# Substitutions in a minibinder against an alphaproteobacterial hemin receptor

The binder covered a mostly helical surface of the hemin receptor from Alphaproteobacteria, where nonpolar side chains and threonines lay among charged residues. All structures and binding effects described here, however plausible, were computed rather than measured.

Target sequence: MTPDQIALVKSTFVYAIPISDAVATDFYDRLFAQCPHLRAMFAKDMAAQRQKLMLTLTAIVTDLDNLDRLVPMVTELARRHVGYGVRDEHYAPVATALIETLRQALGARFTPAVEAAWGAAYGVLSNAMIQAVRMAA

Starting binder sequence (81 residues): MSLKERLDEISEEIAEKIIEFKWDDEESRKELKDLSKEFLEVYKEYKKEGGYDEIIEGWKQFAKILLILFSDDYDFYKIFQ

Folding the sequences together gives this model.
Amino acid sequence: MTPDQIALVKSTFVYAIPISDAVATDFYDRLFAQCPHLRAMFAKDMAAQRQKLMLTLTAIVTDLDNLDRLVPMVTELARRHVGYGVRDEHYAPVATALIETLRQALGARFTPAVEAAWGAAYGVLSNAMIQAVRMAA
Amino acid sequence: MSLKERLDEISEEIAEKIIEFKWDDEESRKELKDLSKEFLEVYKEYKKEGGYDEIIEGWKQFAKILLILFSDDYDFYKIFQ
Repeated sequence: MTPDQIALVKSTFVYAIPISDAVATDFYDRLFAQCPHLRAMFAKDMAAQRQKLMLTLTAIVTDLDNLDRLVPMVTELARRHVGYGVRDEHYAPVATALIETLRQALGARFTPAVEAAWGAAYGVLSNAMIQAVRMAA
Repeated sequence: MSLKERLDEISEEIAEKIIEFKWDDEESRKELKDLSKEFLEVYKEYKKEGGYDEIIEGWKQFAKILLILFSDDYDFYKIFQ
């Protein structure tokens, strides 16, 4: 990611903060509409799950400019997700749900440059998670 | 200024510090932690006056998230259990 892309992610993320429960709700609605079988991987308490999503997203956004901390964090995240049954093919539907959720939440602020920046952020995350699983195999 | 206006002002400061945030900068972490504590203190008084605003409720939840994230005993990986 470029420094400009990191800045775009951070500057647009702050607009999702005050509506974060609605953002998280829309994300899971979209994800489960695309991939109904994923619903079984998530906790029964979806309110708690939505809060965990926002905490995770916040942690990632605050670490985008610190690869030394970001990579170990996402490596461990990937190992835990394998234990939950997550496979490589699940990262693309998650990307779609995330991007569309942000498009709805940010409205006119979701310019092509902002979309590209969020796509690049998710690409770094998902690639690191996929590589961590492959190396552990 | 009213408590609502103070909360709106603190939330704008939090947003600015998120944009500027650098994890390796201890001052960045301290500023966000201090702002989050201040928000929650003012929020308590706002609720005593019977205040309610959906945007403020969202920022209140985020201030709590920031205090968790920057606590000394934070374990990021527990959120997935």

Binder helix 1 lay against target S11 and V14, with the following loop reaching K10, T62, N66 and R69. Helix 3 ran from target P18 to A59, and helix 4 covered target M73 through R80. Each trial was compared with the parent sequence, the best design up to that point, which changed only where stated.

## Helix 1, its loop and helix 4

Trial 1 combined A15→V + F21→Y. Binder A15 had rested on target V14, while F21 lay against target T62 and made a backbone hydrogen bond with K10. Were the binder to take on both, the predicted result would be a large loss of binding. No reliable pose emerged, so neither substitution could be singled out.

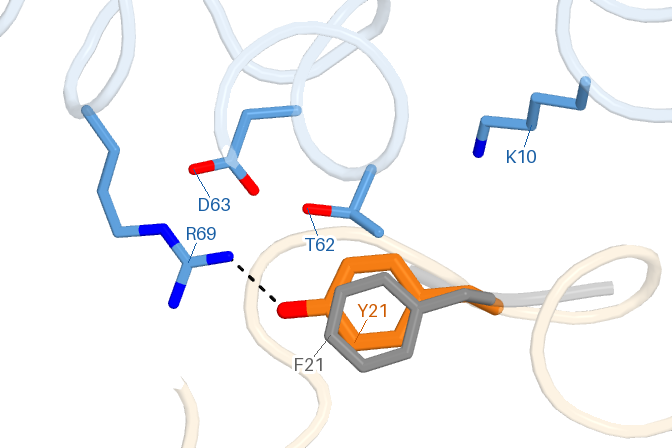
F21→Y near target K10, T62, D63 and R69, with the old side chain gray, the new one orange and target residues blue. These views use one predicted model apiece and draw its polar contacts as dashes; the discussion ignores those that don't recur across predictions.

In trial 2, A15→R + F76→N replaced the alanine on target V14 and a phenylalanine touching target A59, M73 and L77. Predicted engagement of the target waned. Binder R15 hydrogen-bonded to the backbone of V14, but N76 found no stable partner. Giving up nonpolar cover there may have outweighed the new bond.

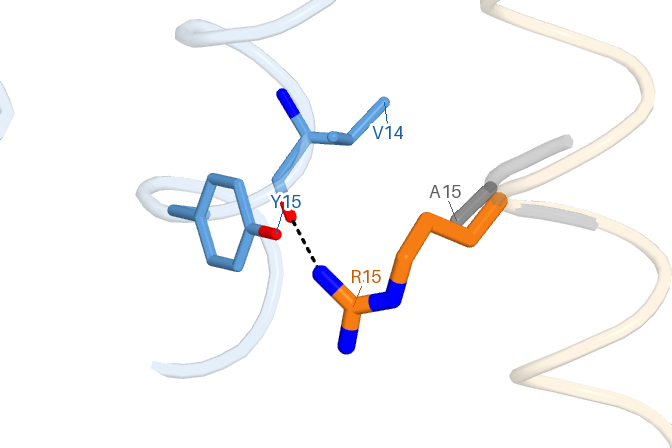
A15→R beside target V14 and Y15.

Trial 3, F21→S + W23→Q, removed the aromatic rings on target T62 and R69. The pair was predicted to leave binding about the same. Binder S21 kept the backbone bond with target K10 and added another hydrogen bond to it, while Q23 met target D65 and N66. Polar contacts perhaps compensated for the rings.

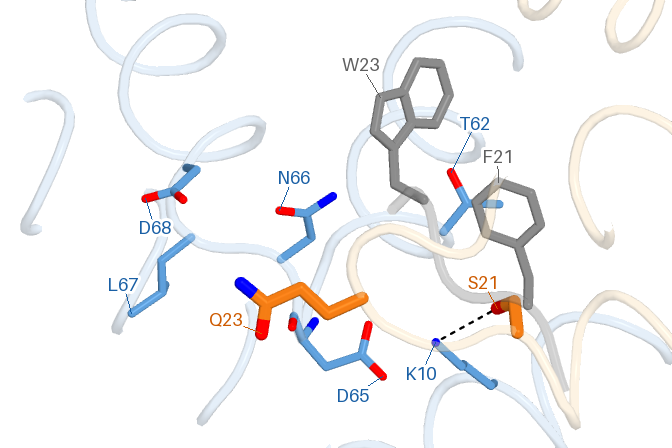
W23→Q + F21→S near target K10, T62, D65 and N66, with the old binder laid onto the new pose.

Trial 4 introduced Y77→H + I79→Y + Q81→Y. Binder Y77 had touched target M73, E76 and R80, I79 had touched L55, and Q81 had grazed R80 and Y84. With these substitutions, binding would be expected to change little. Binder H77 and Y81 both hydrogen-bonded to target R80, and Y79 stayed on L55. Exposed hydrogen bonds compete with water, which may explain the lack of benefit.

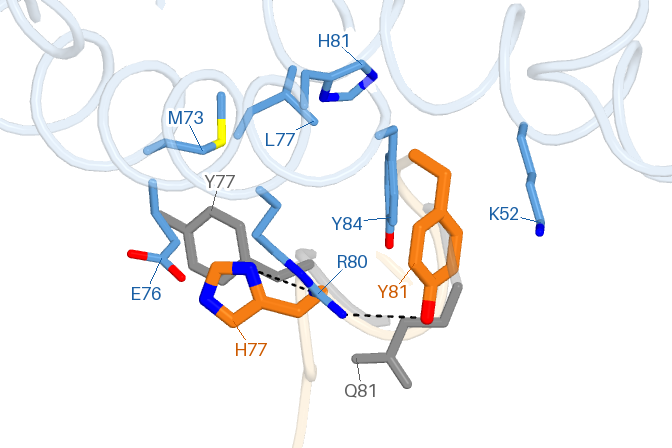
Y77→H + Q81→Y near target E76, R80 and Y84.

Trial 5, F76→L + Y77→L, replaced both rings adjoining target M73. Modelled engagement persisted essentially unchanged. Binder L76 only brushed target A59, but L77 lay on M73 and E76, and binder F80 also reached M73. Neither ring seemed essential while this patch stayed covered.

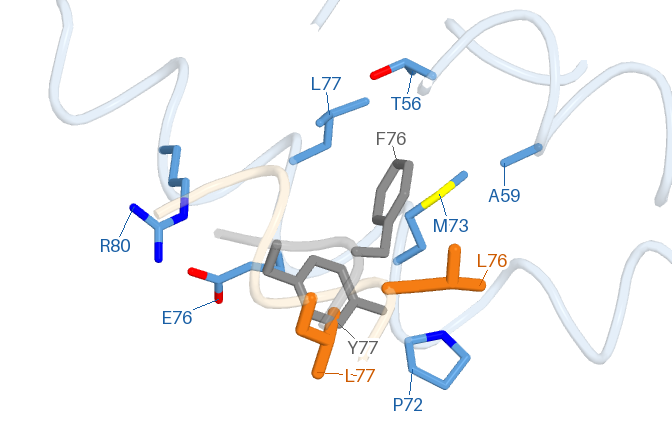
Y77→L + F76→L near target A59, M73, E76 and R80.

## Helix 3 and the flanking contacts

Trial 6 applied I55→W + G58→I + I79→E. Binder I55 had contacted target P18, G58 had skimmed I17 and P18, and I79 had contacted L55. The set was predicted to hurt binding severely, and no dependable pose was found. Crowding near target P18 or a charge beside nonpolar L55 could have been responsible.

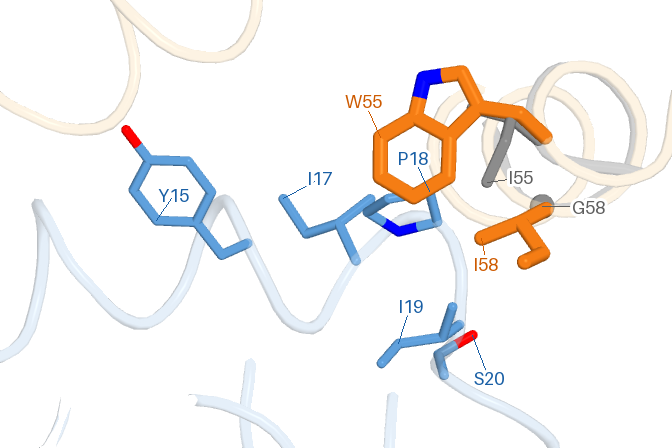
I55→W + G58→I near target I17 and P18, with the variant laid onto the earlier design's pose.

Trial 7, F21→Y + F62→W, enlarged the binder ring on target T62 and the one lodged among target F13, I17 and T58. The computed result was a large loss of binding, without a credible pose. The indole may have been too big, although F21→Y had also been part of trial 1.

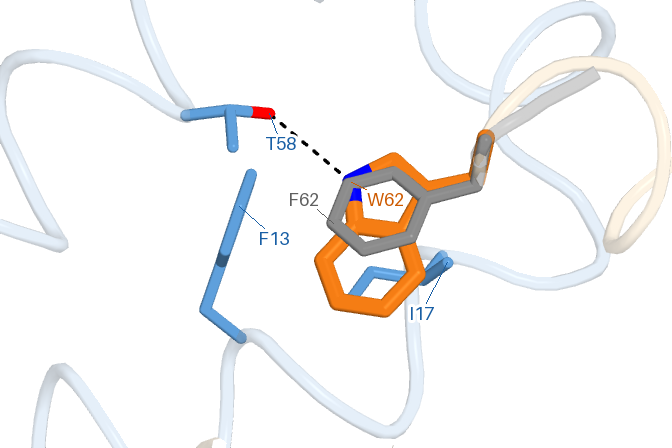
F62→W among target F13, I17 and T58.

In trial 8, I19→F + F21→I altered the isoleucine on target S11 and V14 and the phenylalanine by target K10 and T62. Predicted engagement waned sharply. The variant could not be placed with confidence, leaving no contacts to explain the loss.

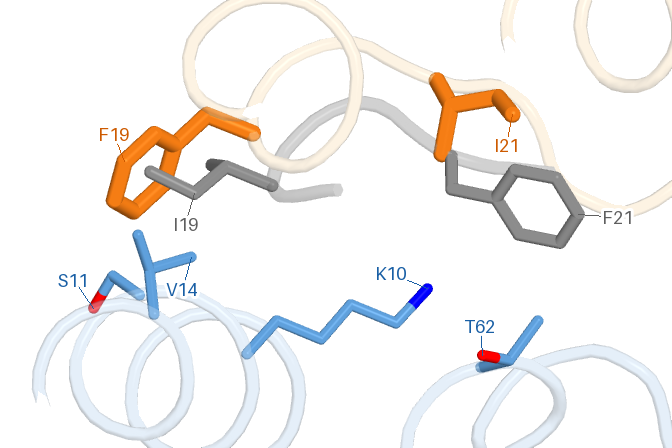
I19→F + F21→I near target K10, S11, V14 and T62.

Trial 9, F21→V + I65→L, changed that phenylalanine again, along with the isoleucine on target L55. The pair was predicted to hurt binding. Binder L65 reached target T58 as well as L55, but V21 made no lasting contact and binder F62 left target F13. Losing the K10 bond without a replacement may have mattered in this parent sequence.

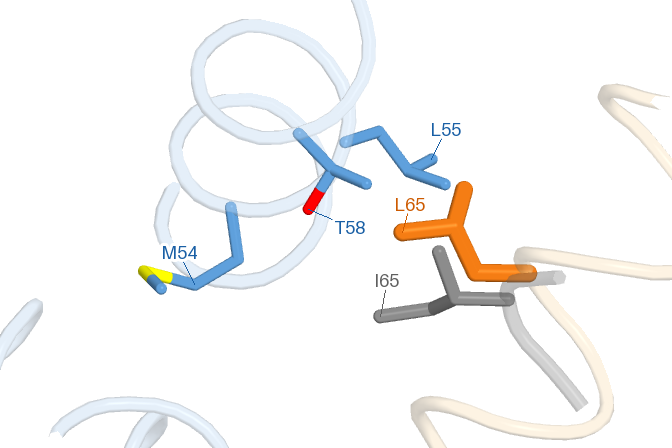
I65→L beside target M54, L55 and T58.

Trial 10 combined A15→L + L69→A + Y74→F. Binder A15 had touched target V14 and L69 had touched target A59, while Y74 had no consistent partner. Binding would be expected to fall steeply with these substitutions, and no trustworthy pose was obtained. Extra bulk against V14 and lost packing on A59 were both possible causes.

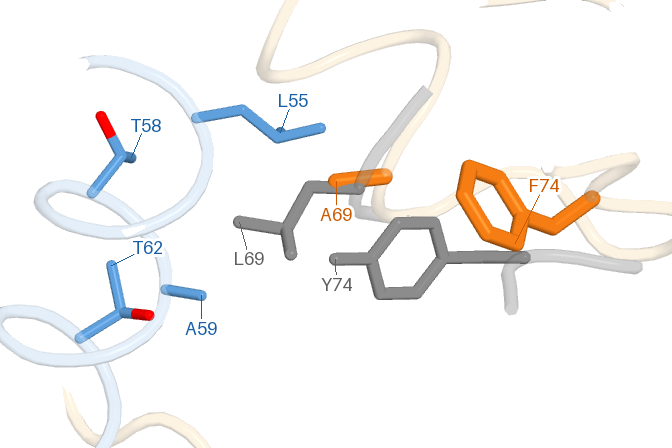
L69→A + Y74→F near target L55, T58, A59 and T62, with the variant laid onto the earlier design's pose.

Trial 11, I55→A + Y77→E, replaced the isoleucine on target P18 and the tyrosine on target M73, E76 and R80. Predicted engagement intensified, and the variant became the parent sequence. Binder A55 still touched P18, E77 only grazed E76 and R80, and binder W23 gained contacts with target D65 and N66. The binder may have settled differently, but the contacts did not clearly explain the gain.

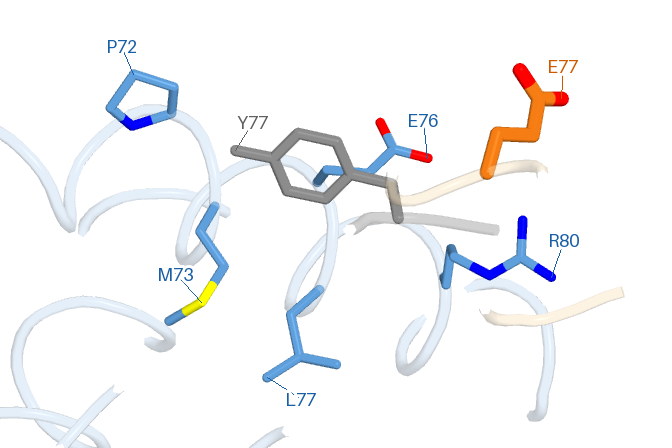
Y77→E near target M73, E76 and R80.

## The surface around target T62

Trial 12, F21→L + L69→F, changed the binder residues lying by target K10 and T62 and on target T58 and A59, respectively. The pair was predicted to weaken binding. Binder F69 additionally reached target L55 and R69, but L21 kept only the K10 backbone bond, and binder W23 lost its bond with target D65. The larger ring perhaps gained contact at the loop's expense.

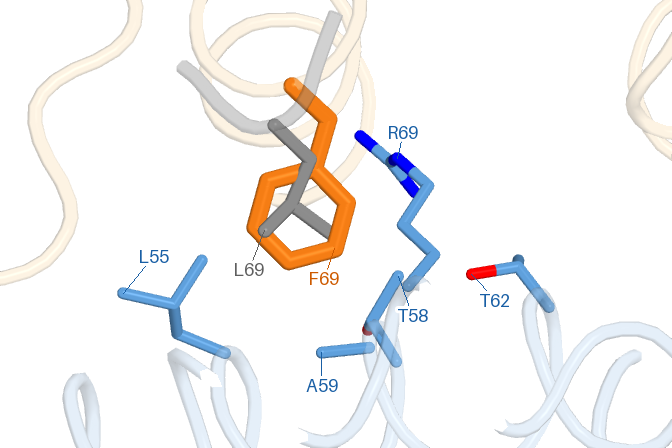
L69→F among target L55, T58, A59, T62 and R69.

Trial 13 introduced I18→W + W23→M. Binder I18 had touched only target V14, and W23 had met target D65, N66 and R69. The predicted result was an improvement in binding, and both substitutions were carried forward. Binder W18 spread across target K10, F13, V14 and V61, hydrogen-bonded to T62, and made the K10 backbone bond that F21 now lost. Binder M23 stayed on N66 and R69. The indole, a broad nonpolar surface with a hydrogen-bond donor, was the likelier contributor, though it was not tested alone.

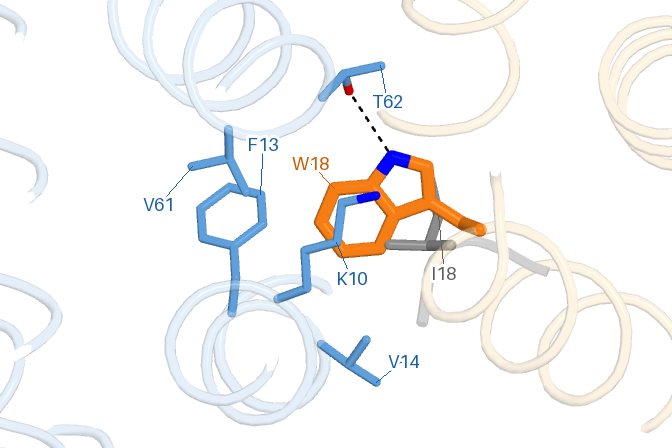
I18→W among target K10, F13, V14, V61 and T62.

In trial 14, D24→N + I65→N replaced an aspartate that by then had no regular partner and the isoleucine on target L55 and T58. Modelled engagement held about steady. Binder N24 remained unengaged and N65 still touched L55, suggesting that position 65 did not require a nonpolar side chain.

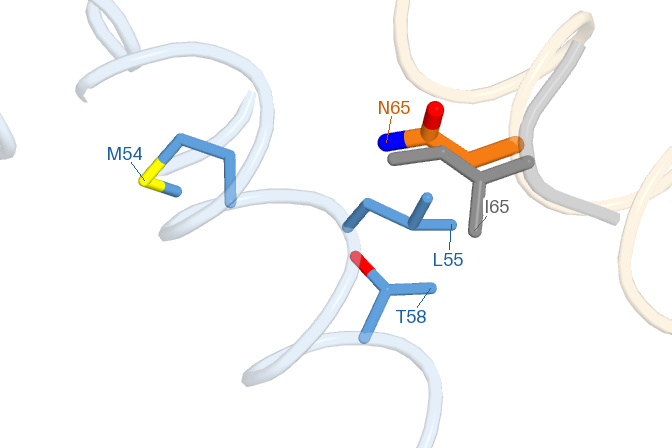
I65→N beside target M54, L55 and T58.

Trial 15 applied I19→L + F21→V + F76→L. Binder I19 had contacted target S11 and V14, F21 now barely reached K10 and T62, and F76 lay on target P72, M73 and E76. The set was predicted to help binding and gave the new parent sequence. Binder L19 extended to K10, L76 retained P72 and M73, and I79 gained target A59, although W18 lost its K10 backbone bond. Binder V21 again made no lasting contact, probably affordable now that W18 occupied the neighboring surface.

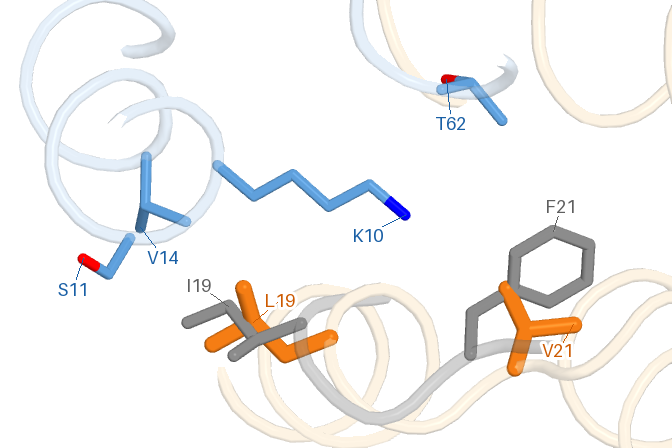
I19→L + F21→V near target K10, S11, V14 and T62.

## Target V14, P18 and the charged margins

Trial 16, A15→L + L67→V, changed the alanine on target V14 and a leucine with no stable target contact. Were the binder to adopt both, a large loss of binding would be expected. Binder L15 still touched V14, but binder W59 left target P18 and Y74 left target R69. Every enlargement at position 15 had accompanied a loss, suggesting limited room, although a disturbed binder core at position 67 was also possible.

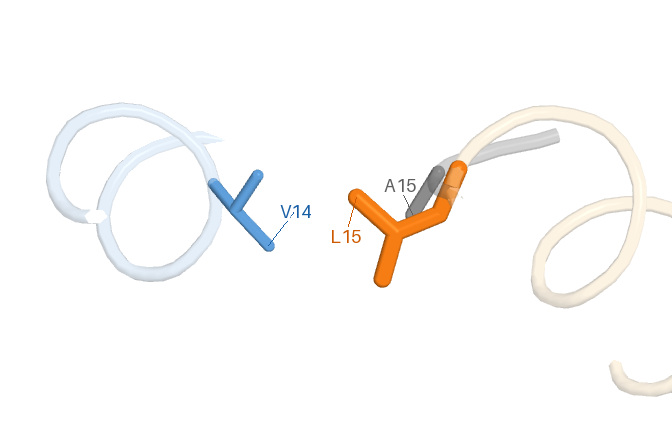
A15→L beside target V14.

Trial 17 combined M23→P + G58→K + E77→K. Binder M23 had lain on target N66 and R69, G58 had skimmed I17 and S20, and E77, though near target E76, now formed a salt bridge with R80. Predicted engagement dropped sharply. Binder P23 shifted to D65 and N66, K58 pressed on I17 and P18 while W59 lost P18, and K77 scarcely met R80. Crowding, charge reversal and a stiffened loop could each have contributed.

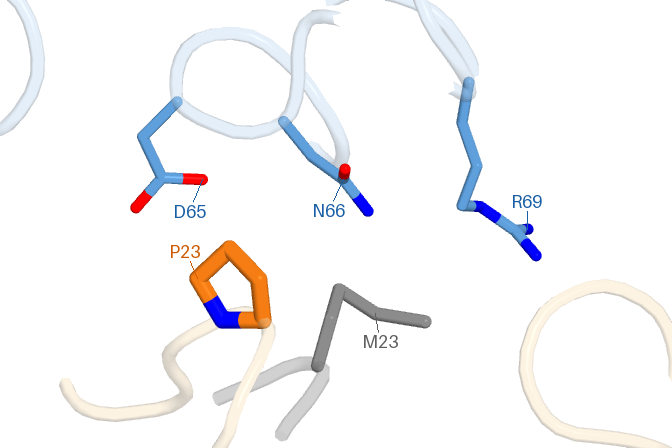
M23→P near target D65, N66 and R69.

Trial 18, E54→S + A55→M, replaced a glutamate grazing target P18, I19 and A22 and the alanine on P18. The pair was predicted to make little difference to binding. Binder M55 stayed on P18, which S54 only brushed, so position 55 apparently had room for a flexible side chain. Binder E77 lost both its salt bridge and its proximity to target E76, effects that perhaps cancelled.

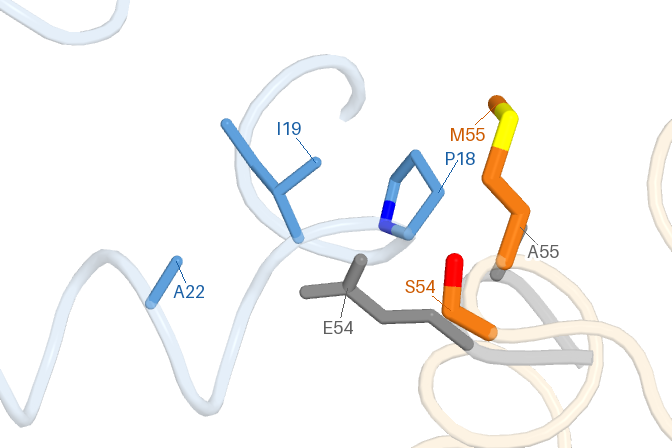
E54→S + A55→M near target P18, I19 and A22.

Trial 19 introduced F62→V + L69→R + E77→M. Binder F62 had contacted target I17 and T58, L69 had contacted target A59, T62 and R69, and E77 had paired with target R80. The computed result was a large loss of binding. Binder V62 kept its partners and M77 lay on target M73 and E76 without the salt bridge. The new arginine paired with target D63 but left A59 and T62 and approached the like charge of target R69. Binder W59 again lost target P18. One new ion pair apparently could not offset the disrupted packing.

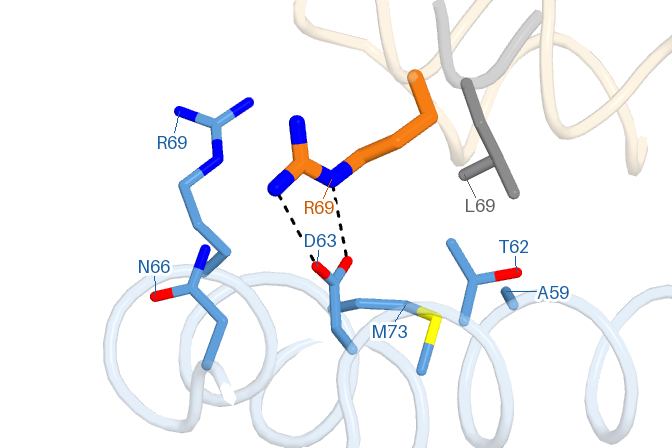
L69→R near target A59, T62, D63 and R69.

## The interface as a whole

The best design came from trial 15 and carried I18→W + I19→L + F21→V + W23→M + I55→A + F76→L + Y77→E. It was predicted to bind far better than the starting design, with a confidently modelled interface.

Final binder sequence: MSLKERLDEISEEIAEKWLEVKMDDEESRKELKDLSKEFLEVYKEYKKEGGYDEAIEGWKQFAKILLILFSDDYDLEKIFQ

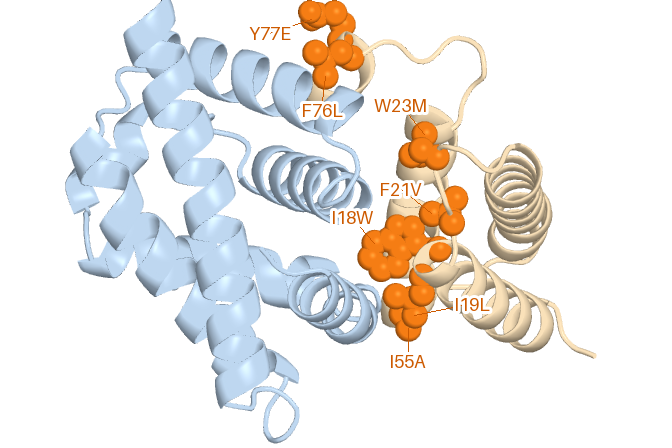
The final complex, with the target pale blue, the binder pale orange and side chains that differ from the start shown as orange spheres.

Because substitutions came in groups, the preferences at single positions remained inferences. The predictions favored a largely nonpolar interface, with binder W18 lying between target F13, V14 and V61 and hydrogen-bonding to T62, and L19 alongside on K10, S11 and V14. They also favored keeping binder W59 on target I17 and P18, F62 on I17 and T58, and L69 on A59 and T62. On helix 4, L76 and F80 covered target M73, while E77 complemented target R80. Binder positions 23, 55 and 65 accepted more varied side chains, and position 21 needed no direct contact once W18 was present.

The predictions disfavored variants that enlarged binder A15 or G58, resized F62, replaced L69, or put asparagine at position 76, lysine at 77 or glutamate at 79. Added hydrogen bonds or salt bridges at the margins did not reliably help, whereas close, uncrowded packing along the target's helices marked the best design.